# A nanobody on a MoaD/ThiS family protein

The surface that this nanobody covers on its target, a MoaD/ThiS family protein from Alphaproteobacteria, spans two short helices, a strand and the loops beside them. It mixes leucine side chains with charged residues and exposed backbone.

Target sequence: MKILFFGRLADSLGRELELDVPETGCTVAELRGRLAGAVSSPGVRACIDRVIVADSARVLPHHEVAFVPPLSGG

Starting nanobody: QVQLVESGGGLVQAGGSLRLSCAASGFTDPIPFMHWYRQAPGKEREWVAAISVESGPTHYADSVKGRFTISRDNAKNTVYLQMNSLKPEDTAVYYCNVIVRYRDGVMRQYWGQGTQVTVSS

Here is the predicted structure of the unmutated complex.
Amino acid sequence: MKILFFGRLADSLGRELELDVPETGCTVAELRGRLAGAVSSPGVRACIDRVIVADSARVLPHHEVAFVPPLSGG
Amino acid sequence: QVQLVESGGGLVQAGGSLRLSCAASGFTDPIPFMHWYRQAPGKEREWVAAISVESGPTHYADSVKGRFTISRDNAKNTVYLQMNSLKPEDTAVYYCNVIVRYRDGVMRQYWGQGTQVTVSS
Repeated sequence: MKILFFGRLADSLGRELELDVPETGCTVAELRGRLAGAVSSPGVRACIDRVIVADSARVLPHHEVAFVPPLSGG
Repeated sequence: QVQLVESGGGLVQAGGSLRLSCAASGFTDPIPFMHWYRQAPGKEREWVAAISVESGPTHYADSVKGRFTISRDNAKNTVYLQMNSLKPEDTAVYYCNVIVRYRDGVMRQYWGQGTQVTVSS
């Protein structure tokens, strides 16, 4: 599974990471834990294949996951 | 070249404790994340715990919360896993894992060779 990081996350962490997940998958909440809270800040959204998802969503080995930080202002 | 050396595995009775260590060397930048994974016989490798390079928040898989504690000694570039209240289902090879960032922004994982933990009933 590939994870992409956008905005300030890319600057502080890196722009992409490959992680292994079981064939049965794991949840987005588990992925945030594997990243030790770096992507668990309020407003950091998770996407699977470009669709915003809830933390209960299941990630499979072929998915592309993105973490997108919040932007302030209008 | 990044190198990871795990130690501290062994045989212990259910309810017992073990402390695993993983010494990391051969990197030039701070490692953003250090992890423990485990692989039980016949199962896929699973994530157990994570800690950030800044000694920030720790996170755990639900199956080990309250029993395992991950910690880090930044001066020694060493991560630890304190395992308490061990159960037979914790039997596995435990792997240290670090994520290192390269200058192109791509992060790569490095794995140790693993240390065997066996919990007897």

Numbering is sequential along each chain and follows no antibody scheme. Every structure and every change in binding described here is computed, and none is confirmed by measurement. Each step mutates the working design, the best binder so far, and is judged against it.

## CDR3 along the first helix and strand

Binder I99 rests against target L17, and the first step changes I to L at position 99. The mutation is predicted to disfavor binding. No reliable bound arrangement emerges, so the new contacts are unknown. Since the two side chains are isomers, shape may matter more here than hydrophobicity alone.

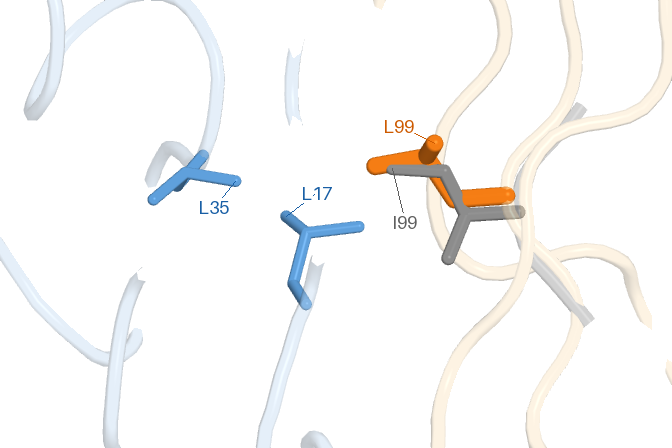
I to L at position 99 near target L17 and L35, with the old side chain gray, the new one orange and target residues blue. Dashes in these pictures mark polar contacts in a single prediction; the text goes by what most predictions agree on, which may be fewer bonds.

The same contact with target L17 is at stake in I to W at position 99. According to the prediction, this makes the binder worse at holding the target. The placement is again uncertain, but both results suggest a site suited to isoleucine's compact, β-branched shape.

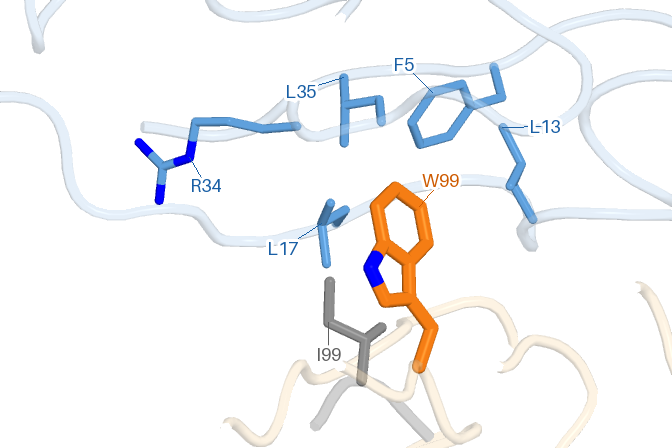
I to W at position 99, with target F5, L13, L17, R34 and L35.

Binder R101 hydrogen-bonds to the backbone of target D11 and leans on target L13. Checked in silico, R to W at position 101 looks like a large downgrade. The complex cannot be modelled with confidence; a rigid indole probably cannot reproduce arginine's flexible reach toward backbone oxygens.

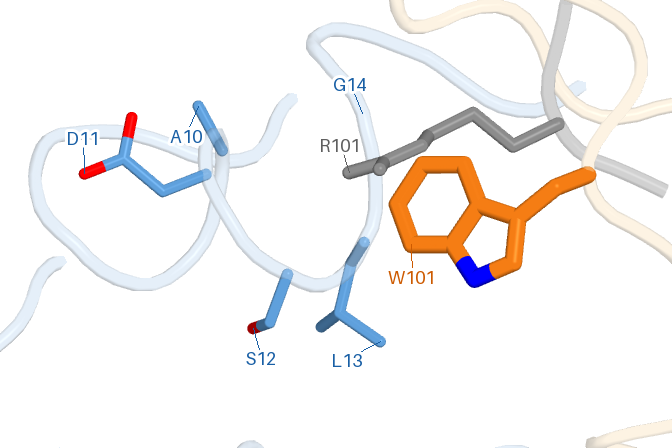
R to W at position 101, beside target A10 through G14.

Next comes G to S at position 105, where the binder's glycine makes a backbone-to-backbone hydrogen bond with target R15. The serine form is predicted to grip the target less tightly. With no dependable structure, one can only suspect that this turn needs glycine's freedom of conformation.

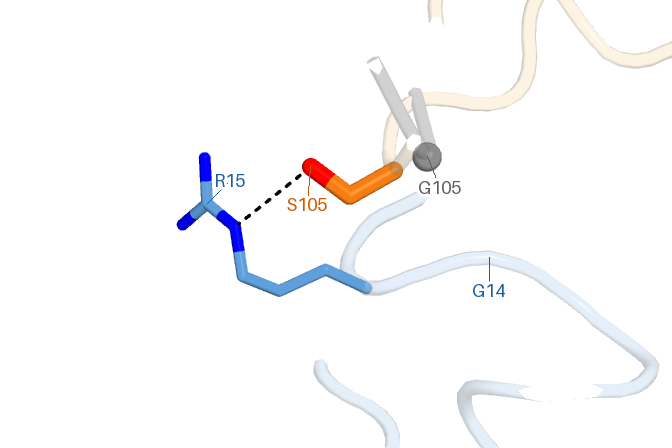
G to S at position 105, with target G14 and R15.

R to I at position 101 replaces the arginine that touches target D11 and L13 with a pure hydrocarbon. Think of it as a large predicted downgrade. The docking is unresolved, though isoleucine's side chain cannot donate a hydrogen bond, which may be part of the cost.

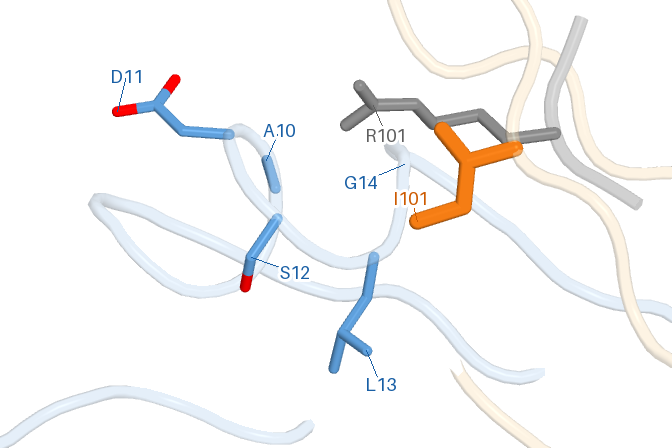
R to I at position 101, beside target A10 through G14.

Binder D104 uses its backbone to hydrogen-bond with target R15. Should D to Q at position 104 be made, recognition of the target is expected to deteriorate. No trustworthy model shows why. Aspartate may stabilize the turn or complement the arginine's charge, so the working design remains the starting sequence.

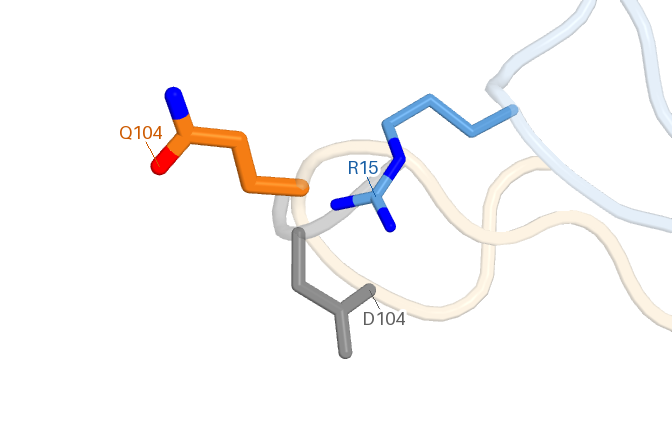
D to Q at position 104, with target R15.

## CDR1 between the helices

Binder F33 lies against target L13, L35, A36 and A38. F to I at position 33 is predicted to favor binding and enters the working design. Isoleucine keeps all but the A38 contact. Elsewhere, binder Y37 gains a hydrogen bond to target R34 and binder H59 meets target G37, while binder H35 stops packing on target R34 and binder E44 loses its bond to target E23. The smaller side chain may let the surfaces settle together differently.

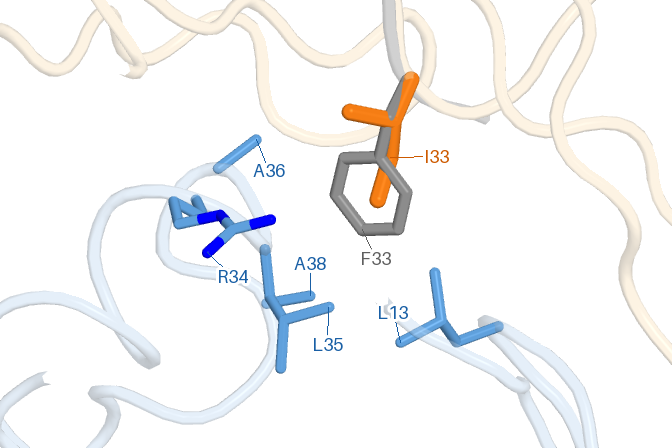
F to I at position 33, with target L13, R34, L35, A36 and A38.

The neighboring binder residue, P32, has no steady contact with the target. According to the prediction, P to L at position 32 makes the binder better at holding it, and the leucine is kept. It takes over from binder I33 in touching target L13, plausibly giving a better hydrophobic fit. Binder R101 gains a bond to that residue's backbone and binder E44 recovers its bond, although binder H59 leaves target G37.

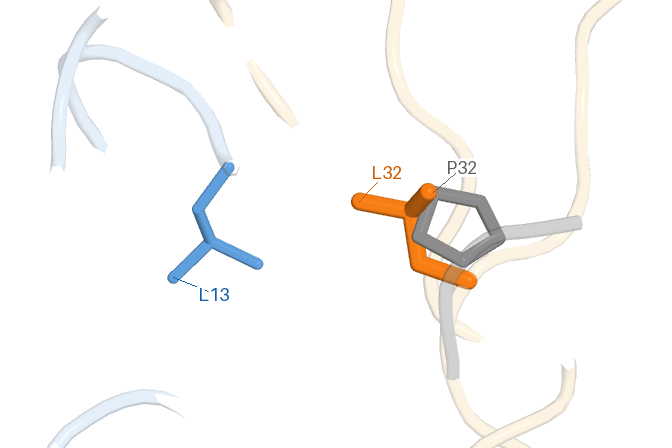
P to L at position 32, with target L13.

L to Y at position 32 then puts an aromatic ring in place of the leucine touching target L13. Checked in silico, it looks like a large downgrade. Tyrosine still reaches L13, and distant hydrogen bonds are both gained and lost, so the contacts offer no clear explanation. The bulkier, more polar side chain may simply fit less well.

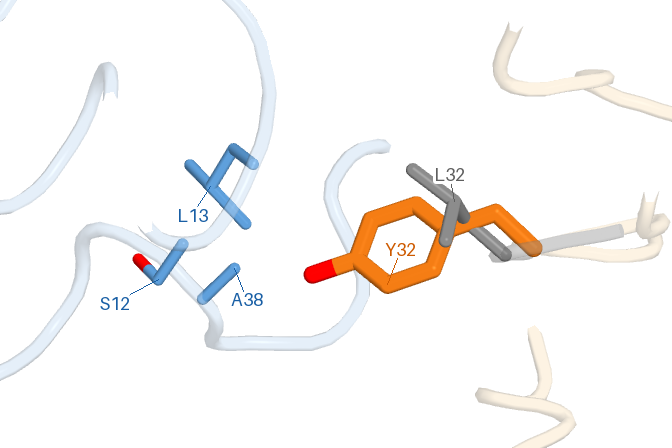
L to Y at position 32, with target S12, L13 and A38.

## CDR3 at the end of the first helix

In the working design, binder R101 now bonds to the backbone of target D11, S12 and L13 and also packs against L13. With R to H at position 101, the binder is predicted to grip less tightly. Histidine only grazes target L13 and G14, and binder Q109 slips off target L19. Like tryptophan and isoleucine, it lacks the long, positively charged arm that seems to suit this helix end.

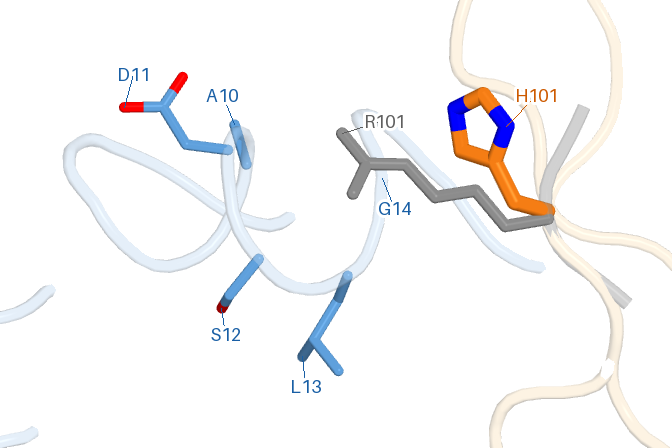
R to H at position 101, beside target A10 through G14.

Binder M107 nestles among target F5, L13, G14 and L17 and pairs its backbone with target E16. Think of M to W at position 107 as a large downgrade in predicted binding. Tryptophan keeps these contacts except G14 and bonds to the backbone of target L13, while binder R101 loses its own bond there. The rigid ring probably crowds a site to which methionine can mold itself.

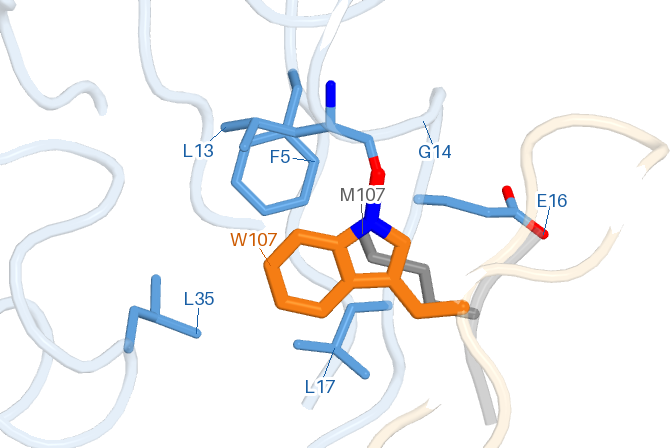
M to W at position 107, with target F5, L13, G14, E16, L17 and L35.

## The CDR2 rim

Binder P57 just brushes target A36. Should P to A at position 57 be made, recognition is expected to continue essentially unaltered. Alanine brushes the same residue, which suggests a peripheral position, although binder Y37 loses its packing on target R34. Proline stays.

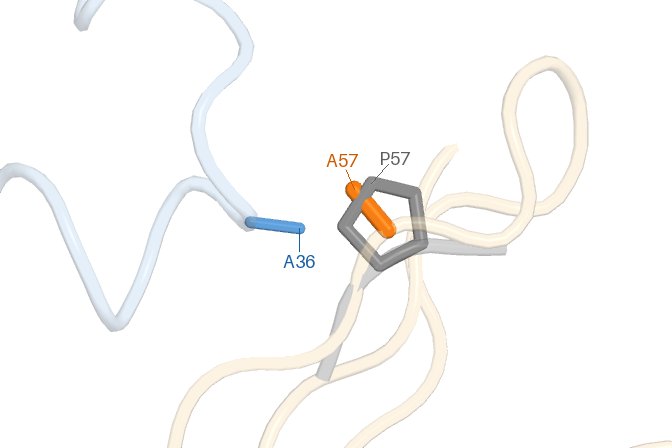
P to A at position 57, with target A36.

## CDR3 along the strand edge

Binder V106 packs against target E16. V to T at position 106 is predicted to disfavor binding. Threonine hardly touches E16, and binder G105 loses its backbone bond to that residue. Exchanging a methyl for a hydroxyl probably weakens a nonpolar contact that helps hold the backbones together.

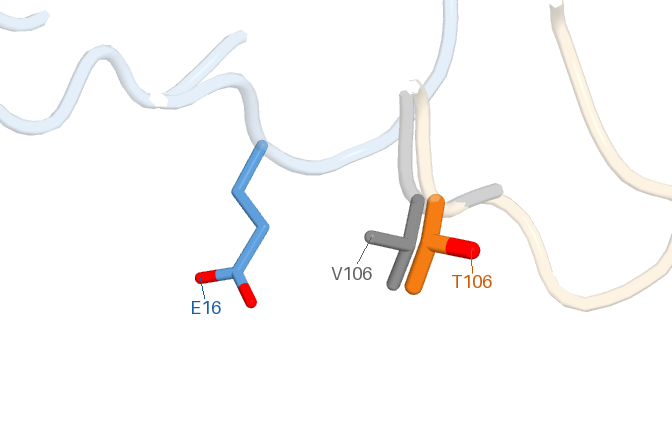
V to T at position 106, with target E16.

Binder Q109 bonds to the backbone of target E18 and rests on target L19. According to the prediction, Q to E at position 109 makes the binder better at holding the target, so glutamate joins the working design. It keeps L19 and bonds instead to the backbone of target D20, where a carboxylate could be a good acceptor for the amide. The gain comes even though binder R101 loses its bond to target D11 and its packing on target L13.

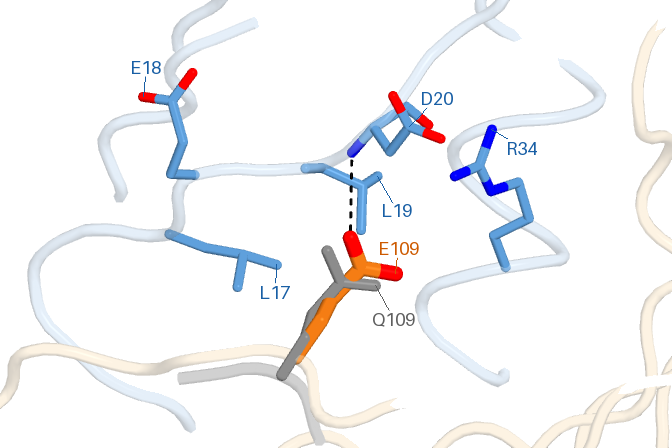
Q to E at position 109, with target L17 through D20 and R34.

E to K at position 109 reverses the charge of the side chain touching target L19 and D20. Checked in silico, it looks like a large downgrade. Yet lysine forms a salt bridge with target D20, touches target E18 and L19, and bonds to the E18 backbone. Binder R101 recovers its lost contacts, while binder V106 leaves target E16. These contacts do not readily explain the drop, but the predictions here run from acidic as best, through neutral, to basic as worst.

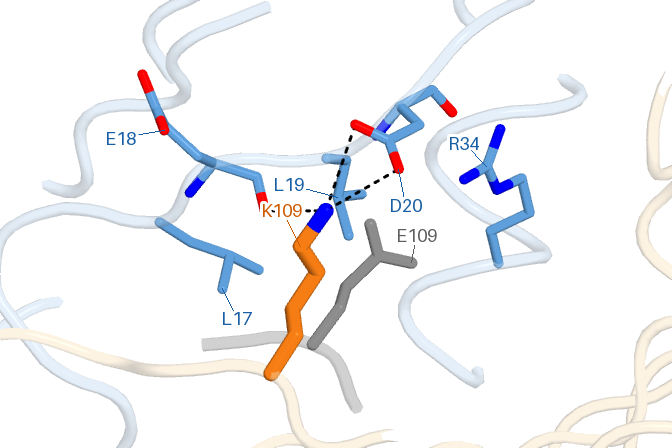
E to K at position 109, with target L17 through D20 and R34.

## CDR2 over the second helix

Binder H59 covers target G33, A36 and G37. With H to Y at position 59, the binder is predicted to grip about as tightly as before. Tyrosine covers the same residues, suggesting that either flat ring suits this patch of small side chains. Histidine is retained.

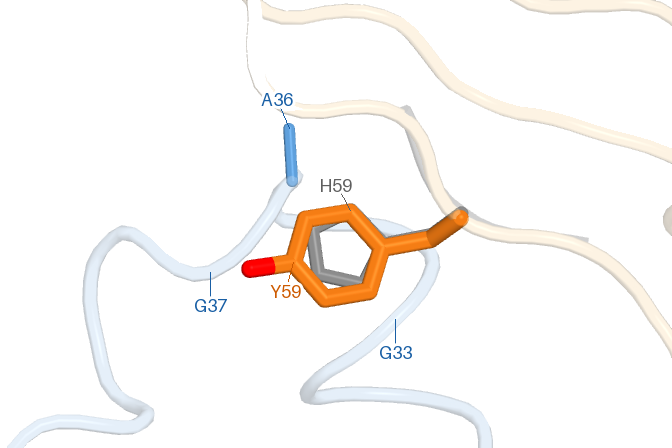
H to Y at position 59, with target G33, A36 and G37.

## What the target asks of a binder

The best design carries P to L at position 32, F to I at position 33 and Q to E at position 109. It is predicted to bind far better than the start, with a confidently modelled interface.

Final nanobody: QVQLVESGGGLVQAGGSLRLSCAASGFTDPILIMHWYRQAPGKEREWVAAISVESGPTHYADSVKGRFTISRDNAKNTVYLQMNSLKPEDTAVYYCNVIVRYRDGVMREYWGQGTQVTVSS

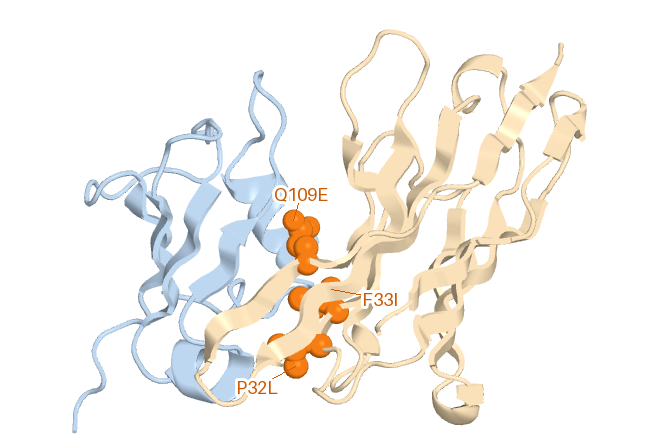
The whole final complex, with the target pale blue, the binder pale orange and side chains that differ from the start as orange spheres.

The predictions favor medium-sized aliphatic side chains against the target's hydrophobic surface: binder L32 on target L13, I33 on target L35 and A36, I99 on target L17, and flexible M107 among target F5, L13 and L17. Aromatic rings fare worse at all of these positions.

For the target's exposed backbone, they favor arginine at binder position 101, the D104–G105–V106 segment left intact, and glutamate at position 109. Binder H35, Y37 and W47 surround target R34 in the model, though their importance is untested. Position 57 tolerates proline or alanine, and position 59 histidine or tyrosine.

The changes to avoid, by these predictions, are added bulk at the hydrophobic sites, even subtle substitutions at binder positions 99 and 104 to 106, loss of the arginine at 101, and lysine at 109, however attractive its salt bridge looks.